# Mutating a nanobody against a DUF302 domain protein

The target is a DUF302 domain-containing protein from Betaproteobacteria: MTVVEANSNDGIVTLRSAYAFTETVEHLSAALTSHGATLFATIDHQAAAASVGLEMPPTTLIIFGNPKIGTPVMVERPLVALDLPSKVLVSEAAPGAVIVSFNSANYLRRRHSIPSKLAATLSPLEKLLEAAVAH

The starting nanobody, numbered sequentially along its chain: QVQLVESGGGLVQPGGSLRLSCAASGFKATDSFMYWVRQAPGKGPEWLSHMGDNSGNPKYTDSVKGRFTISRDNAKNTLYLQMNSLKPDDTAVYYCVALNIRRNLSAYWGQGTQVTVSS

The predicted pose of the binder on its target:
Amino acid sequence: MTVVEANSNDGIVTLRSAYAFTETVEHLSAALTSHGATLFATIDHQAAAASVGLEMPPTTLIIFGNPKIGTPVMVERPLVALDLPSKVLVSEAAPGAVIVSFNSANYLRRRHSIPSKLAATLSPLEKLLEAAVAH
Amino acid sequence: QVQLVESGGGLVQPGGSLRLSCAASGFKATDSFMYWVRQAPGKGPEWLSHMGDNSGNPKYTDSVKGRFTISRDNAKNTLYLQMNSLKPDDTAVYYCVALNIRRNLSAYWGQGTQVTVSS
């Protein structure tokens, strides 16, 4: 049984993953690349904390995008580049609590006053991420 | 206001059983990862069991697997821990903990209930 939950207090969507932490990162990465996204970077926050002698739970940010979609939005609204390329966060805040978080398309549209025609190109990503963490 | 209230602790002989309850208010337990955590004197917290991940199955740490059973009554918004075959090493304060998905994963802790296992 897979539970997919959207929560957008402050525009953050949070989903429960059906998979363990490492498998979740792998499933998201595979789903994104198989659907034409470029993986620009992966930020391992836990490893970064460890490198300076600090502890934190597993936390990995995946930075990804498609310039064909993102470029017209940034040309029209230059400051959206603070929030693009897209990001998805995988975290395990307590044992077994593996979650996936990202900014909703509606949050980005409202924050940057993105015209409706361009904003519509951002929405398909949310469904892809939801499917990638479901059984 | 968010509250977690544990009950059902007490003194029990080795081999005995207890059932702990955690009544949640101010949020839905189904919107949370729900945990039982215990802390014995002088020791760090031990995360025993939880429900609410997307696997559909309760999870247990090795020290209690087979003896303790976590369950939830969604209509009563209440989490349970059935503890069987209790040992002196199970003596601790038992806490209910919620990580609420709709509240930015904020952790809420109950005040705890004492379980003492001794002859």

All structures here are computed, so every effect on binding is a prediction, not a measurement.

## N54T, I101W and R102I

In the binder's CDR2, N54 hydrogen-bonds to the backbone of target R16. In CDR3, I101 packs against target T14 and R16, while R102 grazes E5 and N9. Would these mutations be a step backward?

Yes, predicted binding worsens, and the starting design remains the baseline. The variant cannot be placed reliably, so its new contacts are unknown.

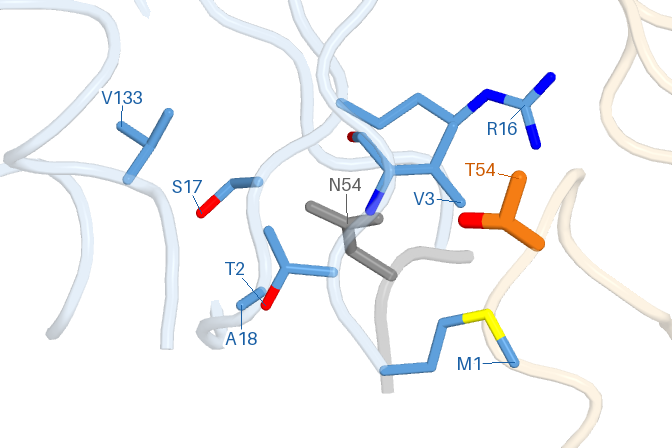
N54T overlaid on the earlier pose near target T2, R16 and S17, with the old side chain gray, the new one orange and target residues blue. Here and below, any dashes link polar atoms that lie close in one sampled model; the discussion ignores those that don't recur across predictions.

## H50F, S55R and G56L

Within CDR2, H50 rests on target G96, S55 brushes H135, and G56 has no steady partner. Are three larger side chains tolerated?

No, predicted affinity is lost and the baseline stays. No trustworthy pose emerges, perhaps because the added bulk crowds the loop.

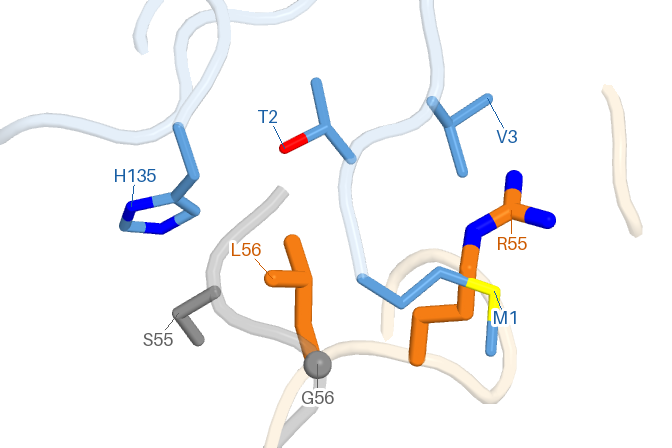
S55R and G56L overlaid on the earlier pose near target M1, T2 and H135.

## D53P, N100I and I101M

Binder D53 skims target G96, N100 makes no lasting contact, and I101 lies against T14 and R16. What's the binding verdict?

Favorable: predicted binding strengthens, and all three mutations enter the baseline. The pose shifts, setting P53 against target V4 and R16, and M101 across V4, T14, L15 and I99. Binder T30 and G52 lose their backbone hydrogen bonds to R16, and N54 lets go too. Broader nonpolar packing from proline and flexible methionine probably outweighs those losses.

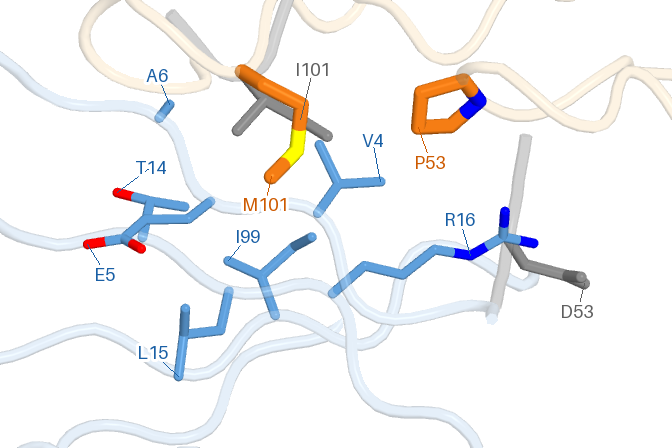
I101M and D53P with target V4, T14, L15, R16 and I99.

## H50R, P53V and L105N

Binder H50 now only grazes target P95 and G96, P53 sits on V4 and R16, and L105 in CDR3 covers target I99. Does this trio make a weaker binder?

Yes, much weaker by prediction, with no credible pose. The baseline holds. Polar asparagine may be a poor cover for isoleucine, though it is only one suspect.

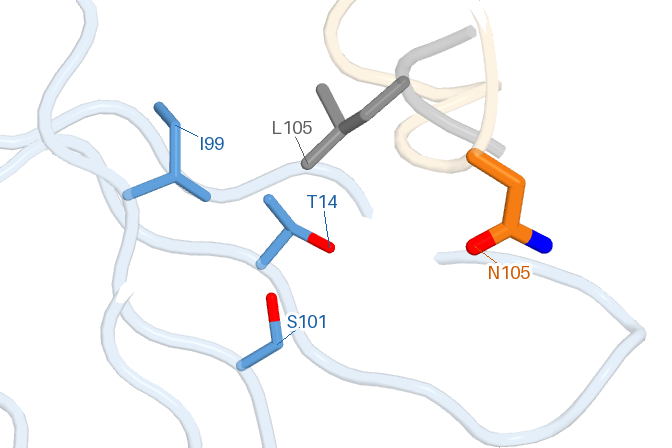
L105N overlaid on the earlier pose beside target T14, I99 and S101.

## Y35F, G52D and L99R

In CDR1, Y35 packs on target A94 and P95 and hydrogen-bonds to the P95 backbone. Binder G52 lightly touches R16, and L99 leans on A94. Would these changes set the binder back?

Yes, modelled binding worsens sharply and the baseline is kept. The complex is too uncertain to read, but phenylalanine lacks the hydroxyl for that hydrogen bond, and arginine brings charge to a nonpolar contact.

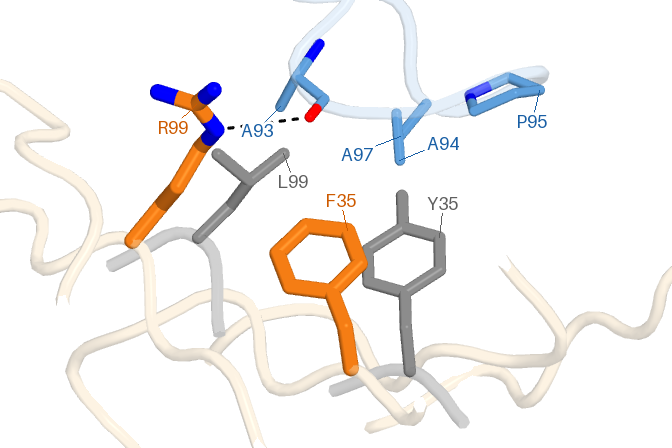
Y35F and L99R beside target A93, A94, P95 and A97.

## Y35D, L99R and L105T

Binder Y35 and L99 meet the target's A94–P95 loop, and L105 meets target I99. Can affinity survive making all three more polar?

No, the predicted loss is large, and none is kept. With no dependable pose, the best guess is that too much hydrophobic surface has gone.

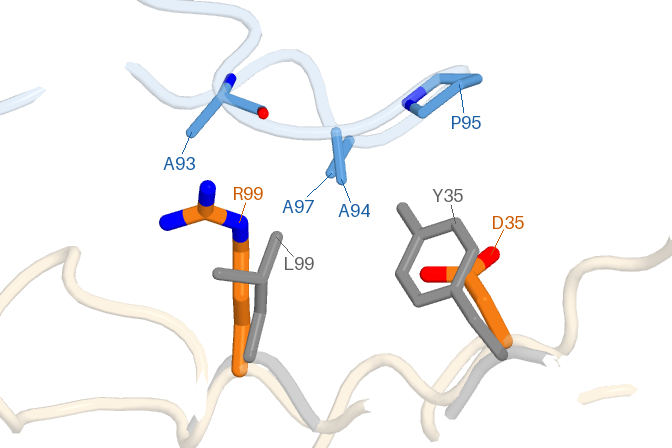
L99R and Y35D overlaid on the earlier pose at target A93, A94 and P95.

## N54L, S55Q and M101W

Binder N54 has no regular partner, S55 brushes target R16, and M101 spans V4, T14, L15 and I99. How does binding fare?

Unfavorably: it is predicted to be far weaker, so the baseline stands. As with the earlier tryptophan at 101, no convincing complex forms, hinting that the rigid rings fit poorly here.

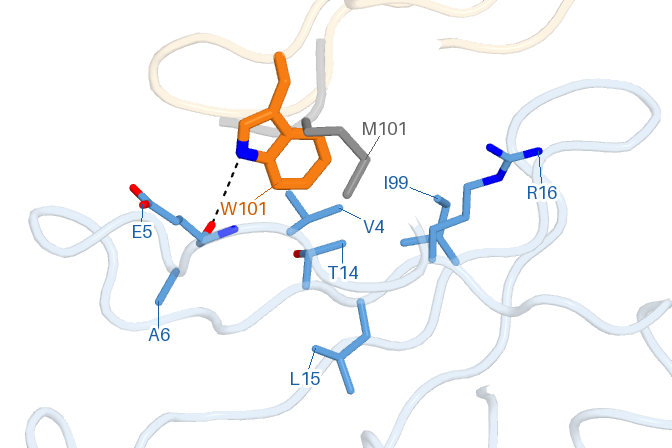
M101W among target V4, T14, L15, R16 and I99.

## F33Y, M101I and S106R

F33 in CDR1 packs against target R16, A97 and I99. Binder M101 lies across V4, T14, L15 and I99, while S106 has no stable contact. Is the result a weaker binder?

Yes, far weaker in the model, with its placement unresolved. The baseline is unchanged. Isoleucine served at 101 originally, so the trouble may lie in the shifted pose or the other mutations.

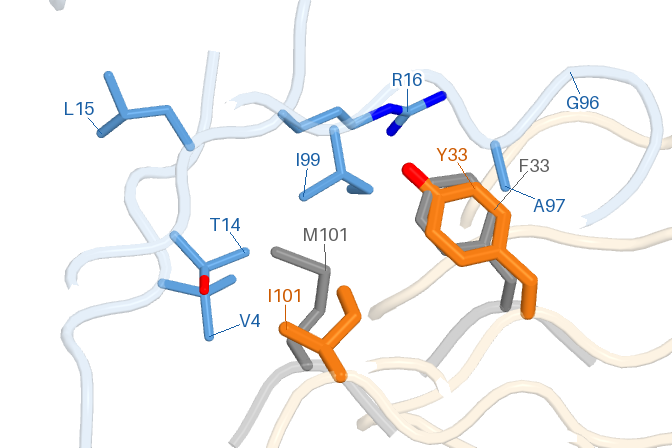
F33Y and M101I near target T14, R16, A97 and I99.

## G52Y, L99F and R102H

Binder G52 skims target R16, L99 rests on A94, and R102 grazes A6 and N7. Would three new rings be a step backward?

Yes, a long one for predicted binding, and all are dropped. The model finds no reliable arrangement. Phenylalanine keeps 99 hydrophobic, so size may matter there too, unless the other rings are responsible.

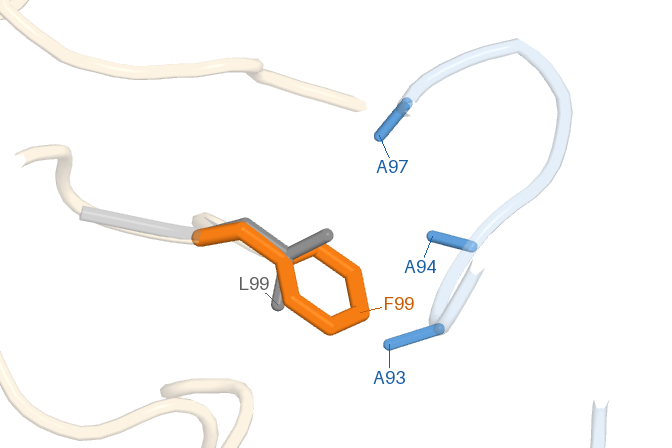
L99F overlaid on the earlier pose beside target A93, A94 and A97.

## P53L, N54S and L99R

Binder P53 contacts target V4 and R16, N54 holds nothing steadily, and L99 contacts A94. Is this combination tolerated?

No, computed affinity falls steeply, the pose is uncertain, and the baseline stays. L99R has now fared badly with three sets of companions, which casts suspicion on it without isolating it.

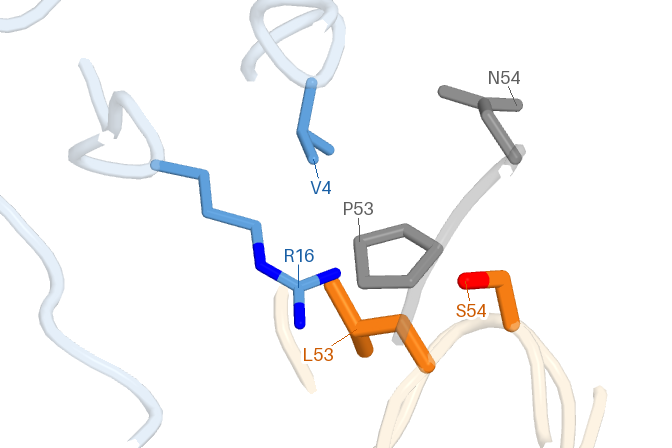
P53L and N54S near target V4 and R16.

## F33Y, N54H and L105I

Binder F33 lies on target R16, A97 and I99, L105 also covers I99, and N54 has no consistent partner. What's the verdict?

Unfavorable: predicted binding is weaker, and the baseline remains. I105 still meets target I99 and H54 finds no partner, but the pose shifts. Y33 keeps R16 and A97 while losing I99, and binder L99 leaves A94. The thinner packing may explain the decline.

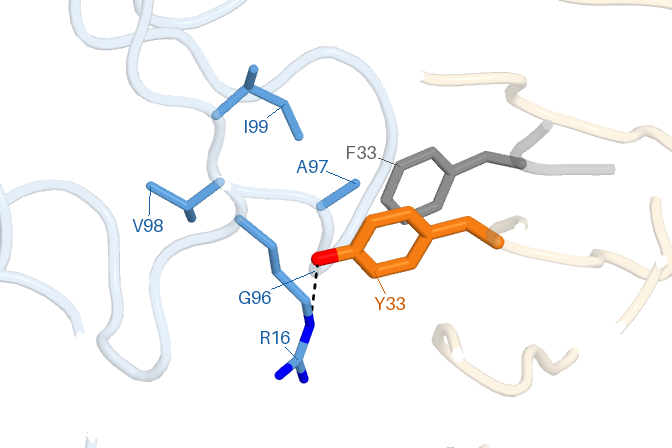
F33Y beside target R16, A97 and I99.

## G52E, N104G and A107L

Binder G52 only brushes target R16, and neither N104 nor A107 in CDR3 has a steady contact. Do these mutations weaken the binder?

No, it is predicted to be stronger, and this becomes the baseline. E52 forms a salt bridge with target R16, L107 grazes A93 and A94, and G104 stays clear, while binder L99 loses A94. The charge pair is an appealing explanation, though it is not tested alone.

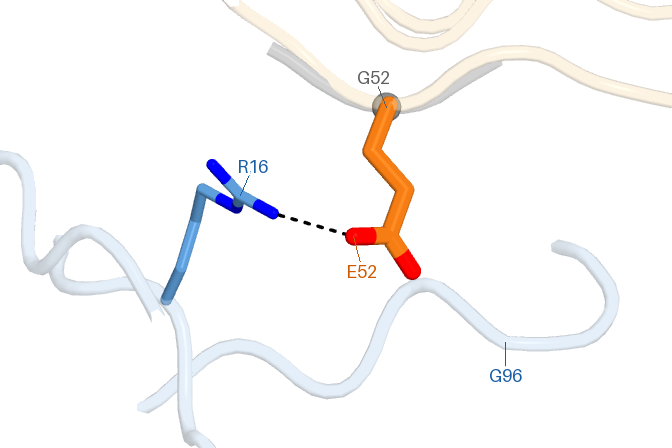
G52E with target R16 and G96.

## E52K, R102E and L105P

Binder E52 holds that salt bridge, R102 grazes target N7, and L105 sits on I99. Would two charge reversals and a proline be a step backward?

No, more like standing still in predicted binding, so the baseline is retained. K52 gives up the bridge and packs on target G96, E102 still grazes N7, and P105 covers both T14 and I99. Binder M101 trades R16 for V4. Either the new packing compensates, or the bridge matters less than it appears to.

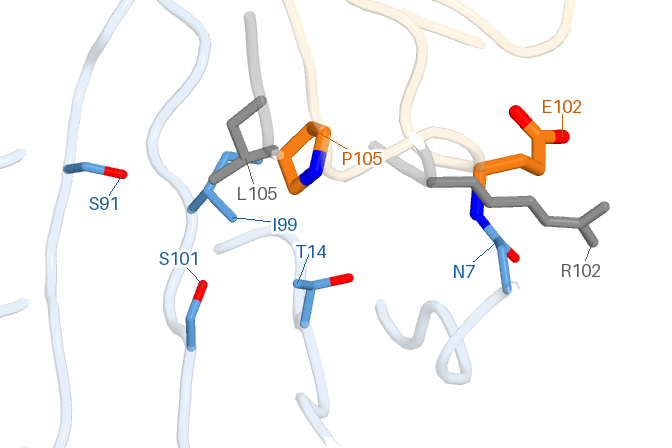
L105P and R102E near target N7, T14 and I99.

## H50Q, E52W and M101S

Binder H50 skims target P95 and G96, E52 pairs with R16, and M101 packs on T14, R16 and I99. Are these replacements tolerated?

No, expected affinity drops heavily and the baseline holds. No firm pose is found. Serine is probably too small and polar to replace methionine, and tryptophan may crowd position 52.

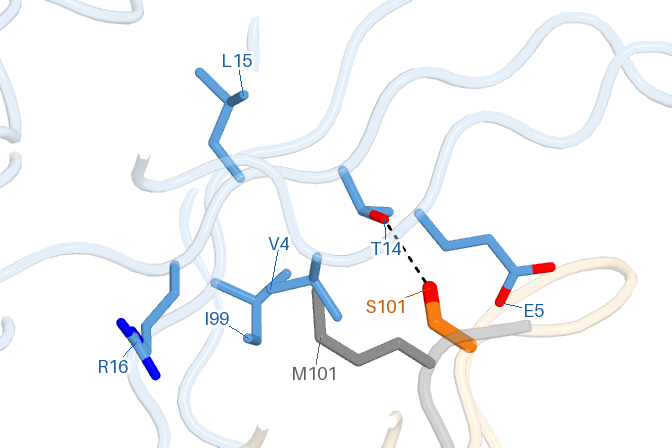
M101S facing target T14, R16 and I99.

## F33P, L105N and L107K

Binder F33 covers target R16, A97 and I99, L105 shares I99, and L107 brushes A93 and A94. Where does binding land?

Far lower, by prediction, and nothing carries forward. In a shifted pose, N105 still meets target I99 and K107 hydrogen-bonds to the A93 backbone, but P33 retains only a glancing contact with R16. One hydrogen bond seems poor payment for an aromatic ring's packing.

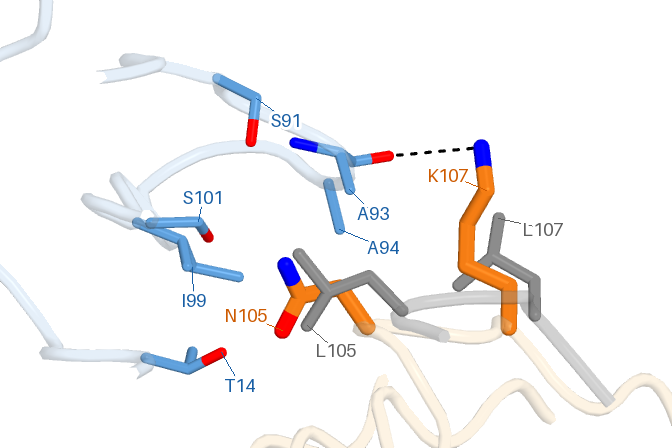
L105N and L107K near target T14, A93, A94 and I99.

## D31K, F33N and L107V

In CDR1, D31 grazes target E5 and F33 rests on R16, A97 and I99. Binder L107 skims A93 and A94. Does this set make a weaker binder?

Yes, a far weaker one in the model, leaving the baseline in place. The binder's position is unresolved, but the result again suggests that 33 needs its ring.

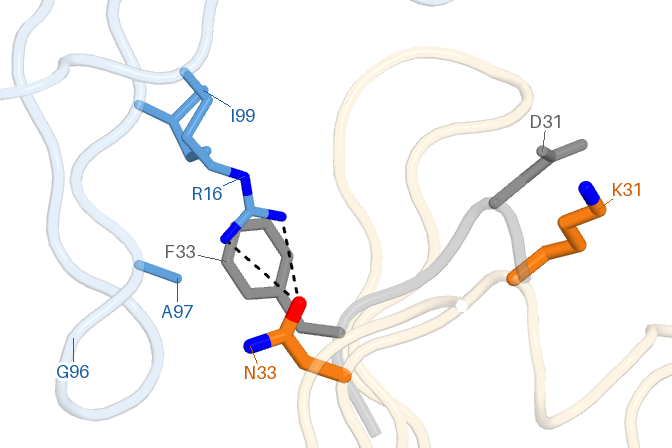
F33N and D31K, shown with target R16, A97 and I99.

## K28T, L105V and S106P

Binder L105 packs on target I99, while K28 in CDR1 and S106 in CDR3 lack steady partners. Would these mutations cost ground?

No, predicted binding steps forward, and all three join the baseline. V105 covers target T14 and I99, though T28 and P106 remain without partners. Binder L99 gains A97, R103 forms a salt bridge with target D10, and M101 releases R16. Compact valine and rigid proline may together settle CDR3 into a better shape.

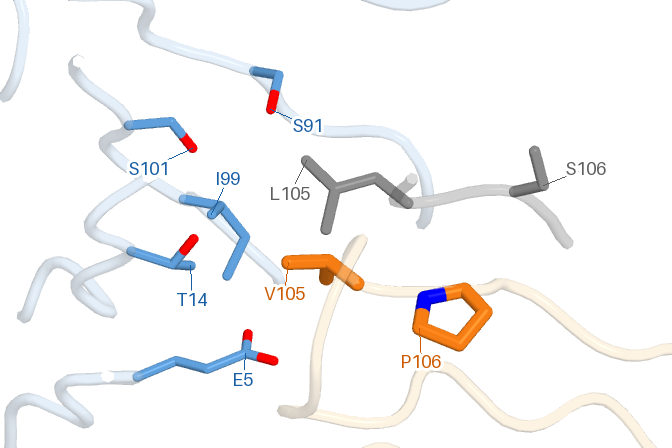
L105V and S106P near target T14, I99 and S101.

## P53M, M101V and R102S

Binder P53 packs on target R16, M101 packs on I99, and R102 has no lasting contact. Are these swaps tolerated without loss of affinity?

No, predicted affinity declines and the baseline stays. As the pose shifts, V101 packs on target R16 and I99 and makes a backbone hydrogen bond to T14. S102 grazes N9 and T14, and binder T30 regains its bond to R16. However, M53 loses contact, V105 leaves T14, and the R103–D10 bridge breaks, which likely outweighs the gains.

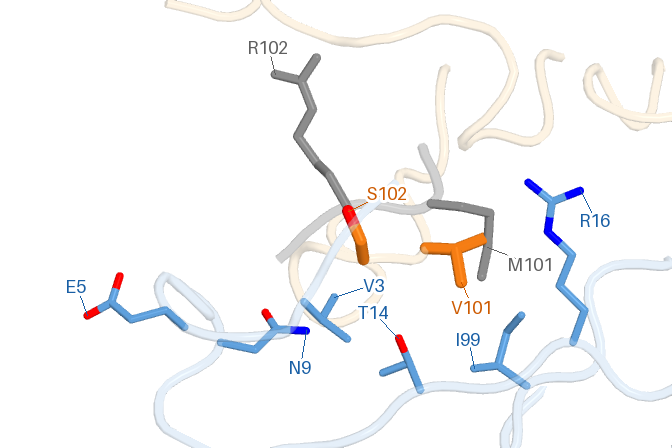
M101V and R102S near target N9, T14, R16 and I99.

## What this target wants

The best design carries K28T, G52E, D53P, N100I, I101M, N104G, L105V, S106P and A107L. It is predicted to bind far better than the start, with a confidently modelled interface: QVQLVESGGGLVQPGGSLRLSCAASGFTATDSFMYWVRQAPGKGPEWLSHMEPNSGNPKYTDSVKGRFTISRDNAKNTLYLQMNSLKPDDTAVYYCVALIMRRGVPLYWGQGTQVTVSS

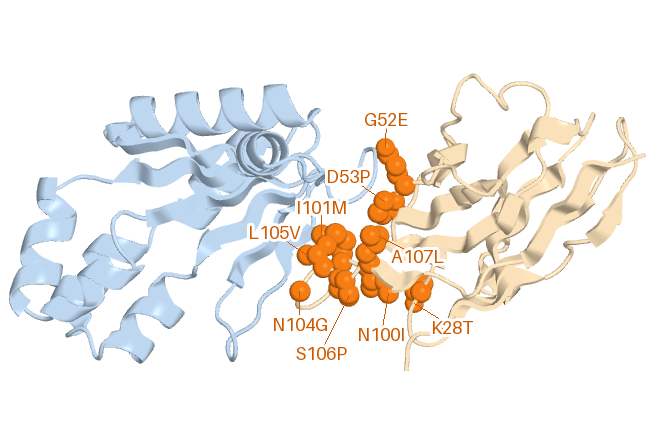
The final complex, with the target pale blue, the binder pale orange and side chains that differ from the start as orange spheres.

The predictions favor nonpolar cover for the target's strand residues T14 and I99. Methionine at binder 101 packs on I99, and a compact residue at 105 reaches both: valine in the best design, with proline also tolerated.

Target R16 is best met by phenylalanine at binder 33, proline at 53 and glutamate at 52, although a lysine-bearing variant held level without the salt bridge. Binder R103 supplies a second charge pair, with target D10.

Along the target's A94–A97 loop, the predictions favor keeping binder Y35, with its hydrogen bond to the P95 backbone, alongside framework W47 and L99 in CDR3.

They disfavor replacing F33, Y35, L99 or the new P53, placing large rings at 52 or 101, and putting polar residues at 101 or 105. Since mutations always came in threes, these preferences are inferred from combinations.